# Mutations in a nanobody designed against a Lecanorineae protein

The starting design was a 119-residue nanobody (VHH) that could not be placed reliably on its target, the NADH:ubiquinone oxidoreductase intermediate-associated protein 30 domain-containing protein from Lecanorineae. All structures and binding effects described here came from computation rather than experiment.

Target sequence: MNTTLQPYVLFGSTKPWLPPPWTTTDDRVRGGASQSYLSALPDNCANFHGHLDTSTLGGAGFASQFSPPEAAGTDKDGGDEERSWDLSAYDGIEVEVVGGKGDGKIYTLILKDEEAAGKRGDGREKAGINWEVDFKVGGEEGEGGGDVTRFFAPWKGFKATFRGKEKEDAGELKKGQVRRIGLMMRSYFGKQEGDFGVVLRAICARKTNAGEEGGAEERNAMDAVGRSQGSGPENTDTADHRPGKERGIGWIDWFSGLCTFRG

Starting binder sequence: EVQLVESGGGVVQPGGSLRLSCAASGFTFSPRDMYWYRQAAGIERELIASISSSGSAYYVDSVKGRFTISRDNSENTMYLQMNSLRAEDTGLYYCATDVKESGSFVEVWGQGTLVTVSS

Folding the sequences together gives this model.
């Protein structure tokens, strides 16, 4: 009998991305013009894609997708009214990206550990705490052409935010009751804009490999996420956030052929 | 002990139908999402259908419209109705779920039931 603790797949690979559809929360709720989508692809991959507009809100912008509440809830006895994952046996979240070569943009992984706070008068959800960590897609070498690139975020790498601002008094992420998982593209106040896209194979919870928890490393989300295993390319947030639209090569190229997967 | 037991496999002609069952025991069934996988010779297992605790179903494109997943929480059983069977549907069919044991999630699999679609 094999009792080795394996990664636990939350979405993709052996678990469906849909249904139900993911919930869209773009800056259109604040008068912006950004849009995002999470689209199913062959081989149970998904494309998180859209357009990030920074002109309407003066350099600000975001586009996000959140897992439906119904996707959580793998507890043996299922006691919660609102579903959640108990991930306390694991050390963090891994995002698996198909192809390894992306649009060079920084994406944000979000966890929600609180029950939904209800709805506003316009029907959209009230703001809540987001636990965020960034990962950069593309610009690095793949670990093999056409293969999966993995970005691992340990729990301590997630930072709490509320309405887009760091919330220093949020305490600690409640990894025993993760309720929603989100993906976000944001402008970083003009540092990124335009068409975006990343093809995901899976999102998993896993234990660290040897060395990933070592040392006195502190809560630096960029160190925990965005590090390519074995890669040595230039590590730059590229300074090509020019005024105007970025060419949309990332998501079009990715959609046309990158969700082919061989294990 | 946690168990899943598939049944209902067999030999059928192309265009025929089969109904698979997955009987569950040793855990609370109703809040669990349940999955059907298929394994053809020489290929890794692939997800083909799932059903949430609330009854929402997912199907891969190759079976959509021909297969129907369902569950009966009072009998702790999941079903897969397979219609319009094709030779490519031949394989070993597994049901699966996730349970929490000793503080971690463990995938639980049945032993599989063989479906052969022969021309």
């Amino acid at each position: 009998m094999n009792t080795t603790l394996q990664p636990y797949v939350l979405f993709g690979s052996t678990k469906p991305w849909l249904p139900p559809p993911w919930t869209t929360t773009d800056d259109r709720v604040r008068g912006g013009a950004s849009q995002s989508y999470l689209s199913a692809l062959p081989d149970n991959c998904a494309n998180f894609h859209g357009h990030l507009d920074t002109s309407t809100l003066g350099g600000a912008g975001f586009a996000s997708q959140f897992s439906p509440p119904e996707a959580a809830g793998t507890d043996k006895d299922g006691g919660d009214e609102e579903r959640s994952w108990d991930l306390s046996a694991y050390d963090g979240i891994e995002v698996e990206v198909v192809g390894g070569k992306g649009d060079g943009k920084i994406y944000t992984l979000i966890l929600k550990d609180e029950e939904a706070a209800g709805k506003r008068g316009d029907g959209r959800e009230k703001a809540g705490i987001n636990w965020e960590v960034d990962f950069k897609v593309g610009g690095e070498e793949g670990e093999g052409g056409g293969d999966v690139t993995r970005f691992f975020a340990p729990w301590k790498g997630f930072k709490a935010t509320f309405r887009g601002k760091e919330k220093e008094d949020a305490g600690e992420l409640k990894k025993g009751q993760v309720r929603r998982i989100g993906l976000m593209m944001r402008s970083y106040f003009g540092k990124q804009e335009g068409d975006f896209g990343v093809v995901l194979r899976a999102i998993c919870a896993r234990k660290t490999n040897a060395g990933e928890e070592g040392g006195a490393e502190e809560r630096n989300a960029m160190d925990a996420v965005g590090r390519s295993q074995g890669s040595g390319p230039e590590n730059t947030d590229t300074a090509d956030h020019r005024p105007g639209k970025e060419r949309g090569i990332g998501w079009i190229d990715w959609f046309s052929g990158l969700c082919t997967f061989r294990g | 002990e946690v168990q899943l037991v598939e049944s209902g496999g067999g030999v059928v002609q192309p265009g025929g139908s089969l109904r698979l069952s997955c009987a569950a025991s040793g855990f609370t069934f109703s809040p669990r999402d349940m999955y059907w996988y298929r394994q053809a010779a020489g290929i890794e297992r692939e997800l083909i259908a799932s059903i949430s605790s609330s009854g929402s179903a997912y199907y891969v494109d190759s079976v959509k419209g021909r297969f129907t997943i369902s569950r009966d929480n009072s009998e702790n059983t999941m079903y897969l109705q397979m219609n319009s069977l094709r030779a490519e549907d031949t394989g070993l069919y597994y049901c699966a779920t996730d349970v929490k044991e000793s503080g971690s999630f463990v995938e639980v699999w049945g032993q599989g039931t063989l479906v052969t679609v022969s021309s």

Residues are numbered sequentially along each chain, not by an antibody scheme. Each mutant was made from the incumbent, the best binder design up to that point.

Mutant 1. Changing D to S at position 98, in CDR3, was predicted to diminish binding. The mutation removed a negative charge, but neither design had a dependable pose, so contacts could not explain the result. The starting design remained the incumbent.

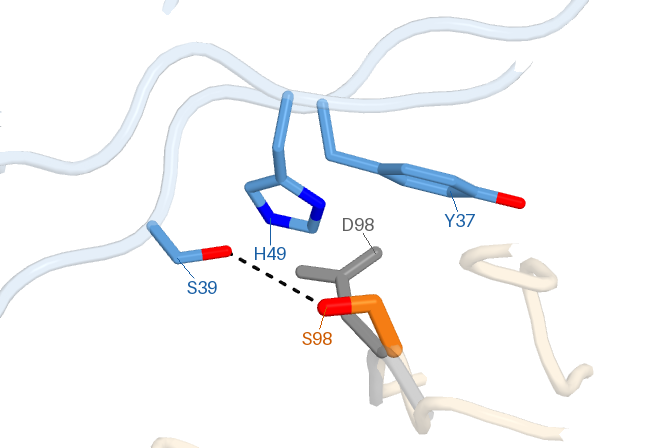
D to S at position 98, with the old binder laid onto the new pose: old side chain gray, new one orange, and target Y37, S39 and H49 blue. Throughout, dashed lines are the polar contacts of just the one model drawn; a bond that most other predictions lack is treated as absent in the text.

Mutant 2. With S to L at position 104, in CDR3, predicted binding was greatly improved. The binder now took a defined pose, with L104 against target L5, A89, Y90 and K207. Leucine probably offered this largely nonpolar patch a surface that small, polar serine could not. This mutant became the incumbent.

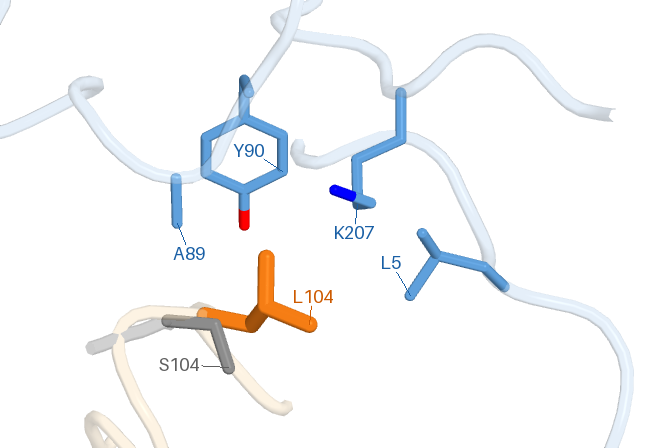
S to L at position 104, with target L5, A89, Y90 and K207.

Mutant 3. The CDR3 mutation V to T at position 106 was predicted to be tolerated. Neither side chain made lasting contact with the target. Elsewhere, binder R32 lost its hydrogen bond to the backbone of target T74, apparently at little cost. The incumbent kept V106.

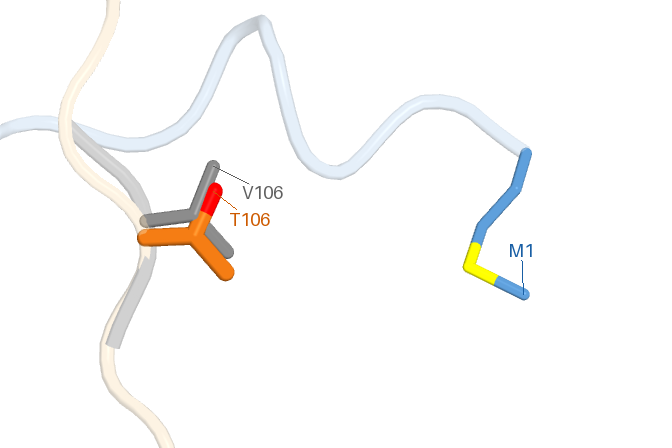
V to T at position 106, with target M1.

Mutant 4. S to L at position 53, in CDR2, was combined with D to N at position 98, and the modelled interaction got much weaker. Binder S53 had hydrogen-bonded to target R83. Binder D98 had packed against and hydrogen-bonded to target Y8 while forming a salt bridge with target K15. The mutant had no reliable pose and was dropped. Losing the hydroxyl, the charge or both could have been responsible.

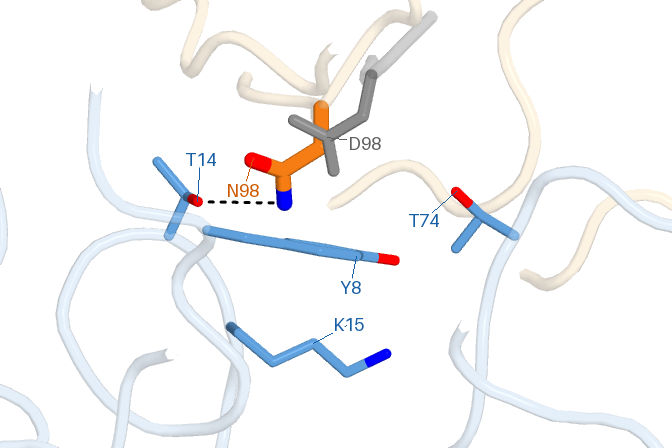
D to N at position 98, with target Y8, T14, K15 and T74.

Mutant 5. After L to Y at position 104 and E to S at position 107, both in CDR3, predicted affinity increased. Tyrosine covered the same target patch as leucine. S107 gave up glutamate's hydrogen bond to target T14 and salt bridge with target K15, and binder K100 lost its salt bridge with target D75. These contacts did not explain the gain, and neither mutation could be credited alone. Both were carried forward.

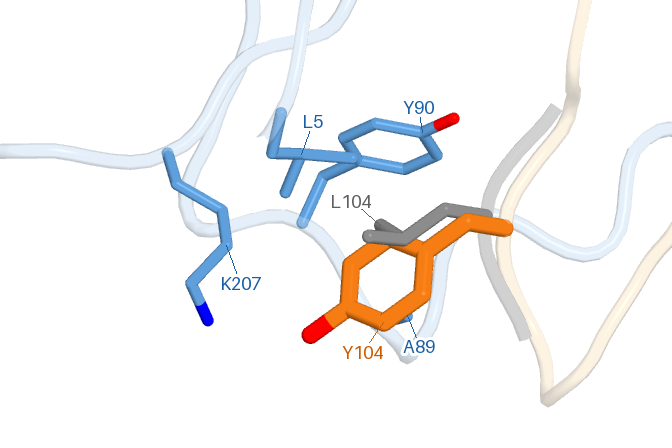
L to Y at position 104, with target L5, A89, Y90 and K207.

Mutant 6. Y to R at position 104 was predicted to be severely damaging. Tyrosine had rested on target L5, A89, Y90 and K207, whereas the arginine mutant could not be placed with confidence. A positive charge probably suited neither the nonpolar surface nor the nearby lysine. Y104 stayed.

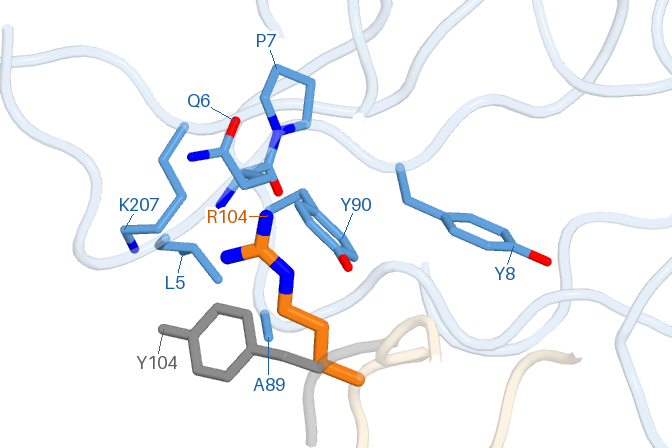
Y to R at position 104, laid onto the incumbent's pose, with target residues including L5, A89, Y90 and K207.

Mutant 7. Mutating Y to K at position 35, in CDR1, sharply reduced predicted binding. The ring had lain against target K15 and P16, and with lysine the pose became uncertain. Lost packing and repulsion from target K15 were both plausible causes. The incumbent stood.

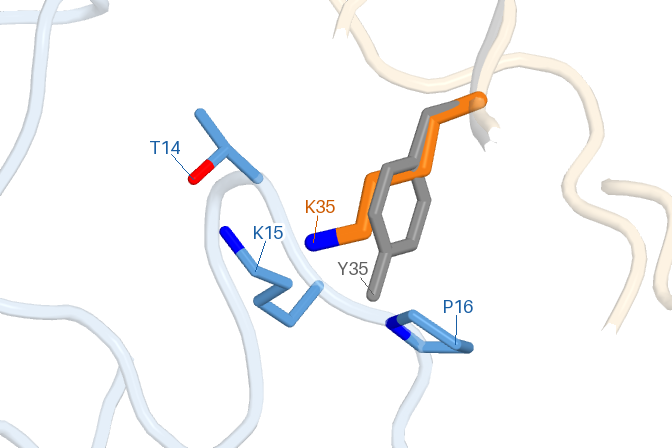
Y to K at position 35, laid onto the incumbent's pose, with target T14, K15 and P16.

Mutant 8. With D to L at position 33, in CDR1, predicted affinity decreased steeply. Aspartate had formed a salt bridge with target R83, and the mutant had no settled placement. Leucine is roughly similar in shape but nonpolar, which suggested that the charge pair mattered. D33 was retained.

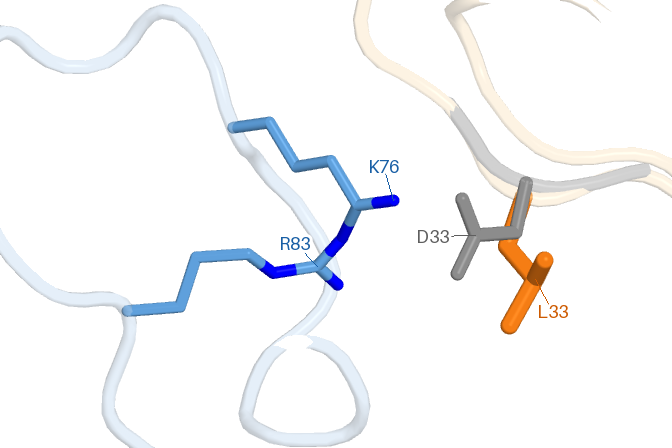
D to L at position 33, laid onto the incumbent's pose, with target K76 and R83.

Mutant 9. Y to E at position 104 left predicted binding essentially unchanged. Glutamate lost the packing on target L5, A89 and Y90, but still lay against target K207 and added a salt bridge to it. Charge pairing seemed to compensate for the lost surface, consistent with arginine's poor showing here. The incumbent kept tyrosine.

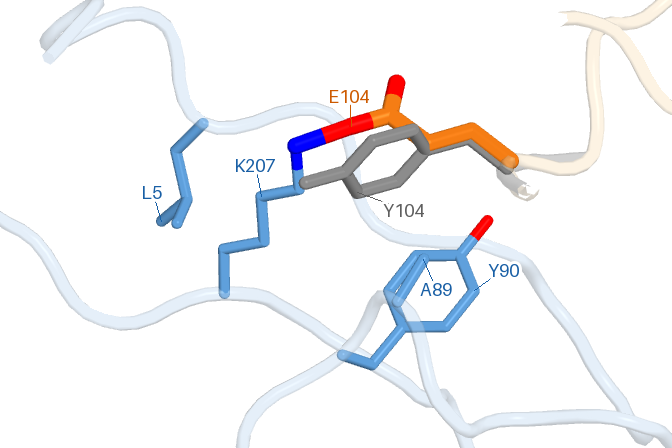
Y to E at position 104, with target L5, A89, Y90 and K207.

Mutant 10. S to D at position 50, in CDR2, was predicted to diminish binding greatly. Serine had only grazed target P16, yet the aspartate mutant lacked a dependable pose. Perhaps a larger, charged group was costly beside proline, which offers it no hydrogen-bond donor. The mutation was not kept.

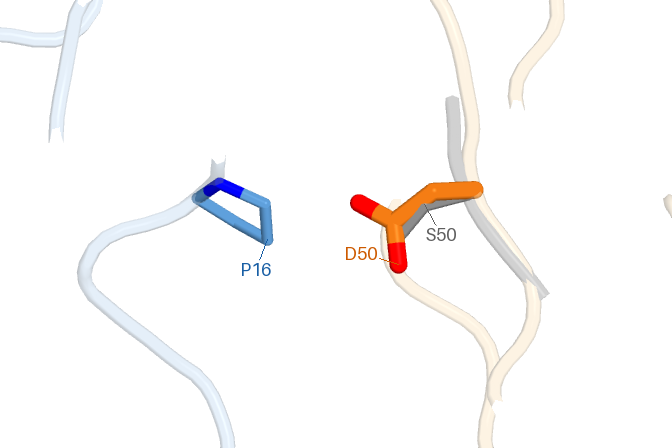
S to D at position 50, with target P16.

Mutant 11. Two CDR1 mutations, R to A at position 32 and Y to D at position 35, made the modelled interaction far weaker. Binder R32 had hydrogen-bonded to target T74, and binder Y35 had packed against target K15 and P16. No clear pose remained. The result echoed the earlier loss of the Y35 ring, although the two mutations could not be separated. Neither was retained.

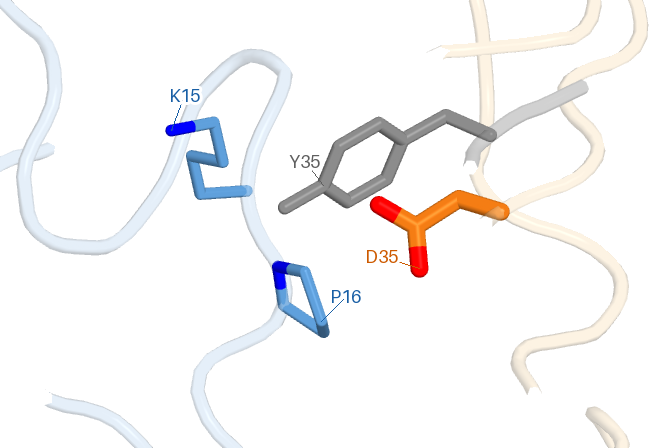
Y to D at position 35, with target K15 and P16.

Mutant 12. F to Y at position 105, in CDR3, was predicted to boost binding greatly. Phenylalanine had nestled among target Y8, T74, L87 and Y90, with its backbone hydrogen-bonded to Y90. Tyrosine kept that bond, packed against target Y8, T74, W85 and L87, and added a hydrogen bond to the backbone of target D86. Its hydroxyl probably anchored a ring that already fitted well. This mutant became the incumbent.

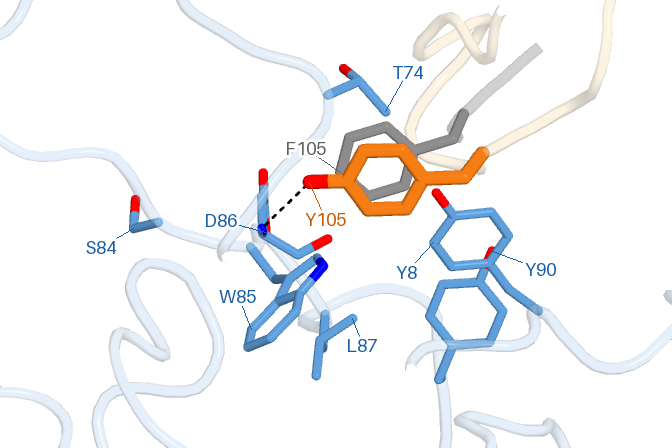
F to Y at position 105, with target Y8, T74, S84, W85, D86, L87 and Y90.

Mutant 13. Together, G to Y at position 103 and Y to V at position 105 were predicted to be highly damaging. Binder G103 had only brushed target D86 and A89, while Y105 had supplied broad packing and hydrogen bonds. The mutant could not be positioned reliably. Valine may have been too small, or the new tyrosine may have crowded the loop. The incumbent was unchanged.

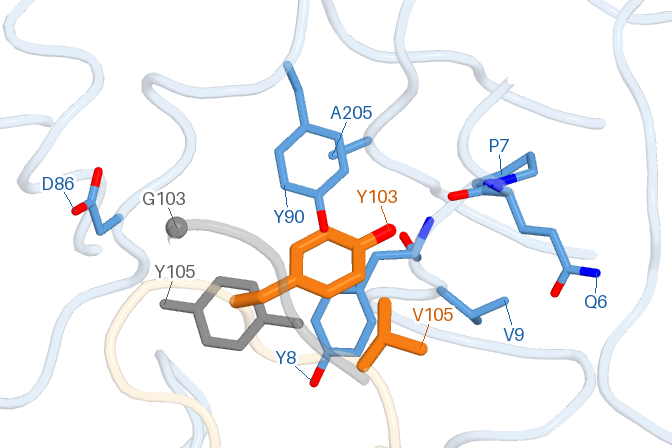
G to Y at position 103 and Y to V at position 105, laid onto the incumbent's pose, with target residues including Y8, D86 and Y90.

Mutant 14. When R to D at position 32 was paired with V to E at position 99, in CDR3, predicted binding was strongly reduced. Both original residues had made only glancing contact with target T74. In the shifted pose, binder D32 lay against target T74 and K76 but close to negatively charged D75, and binder E99 found no steady partner. Binder L47 also lost its packing on target T14. Charge repulsion may have contributed, but neither mutation was tested alone, and neither was kept.

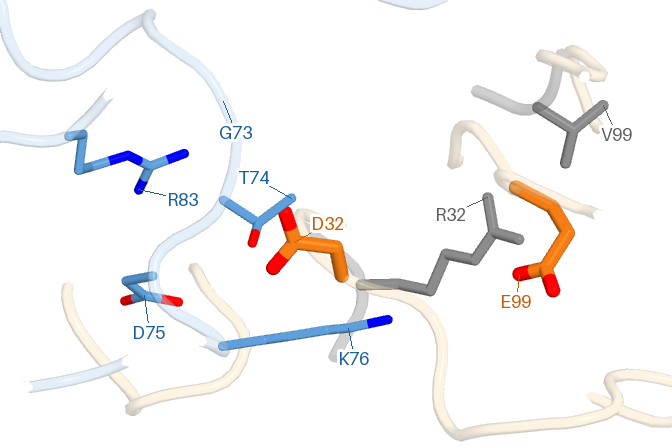
R to D at position 32 and V to E at position 99, with the old binder laid onto the new pose and target G73, T74, D75, K76 and R83.

The best design overall was mutant 12, which had a confidently modelled interface and far better predicted binding than the start. It carried S to Y at position 104, F to Y at position 105 and E to S at position 107.

Final binder sequence: EVQLVESGGGVVQPGGSLRLSCAASGFTFSPRDMYWYRQAAGIERELIASISSSGSAYYVDSVKGRFTISRDNSENTMYLQMNSLRAEDTGLYYCATDVKESGYYVSVWGQGTLVTVSS

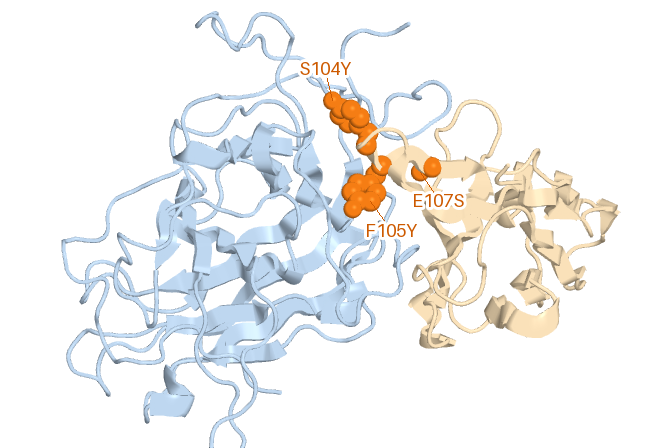
The final complex, with the target pale blue, the binder pale orange and side chains that differ from the start as orange spheres.

The predictions favored a binder with two neighboring CDR3 rings against the target. Position 105 did best with tyrosine, which combined aromatic packing with a hydrogen bond to the backbone of target D86. Position 104 accepted tyrosine or leucine on the patch around target Y90, or glutamate paired with target K207.

Around these, the predictions favored keeping binder D33 opposite target R83, D98 beside target Y8 and K15, and the Y35 ring against target K15. Binder P31, Y37, L47, Y58 and K100 also contacted the target in the final model, but were never varied.

The predictions argued against serine or arginine at position 104, a charged replacement for Y35 and aspartate at position 50, where even a light contact proved sensitive. Less certainly, because the mutations came in pairs, they also disfavored bulk at position 103 with a small residue at 105, and acids at positions 32 and 99 near the target loop carrying D75.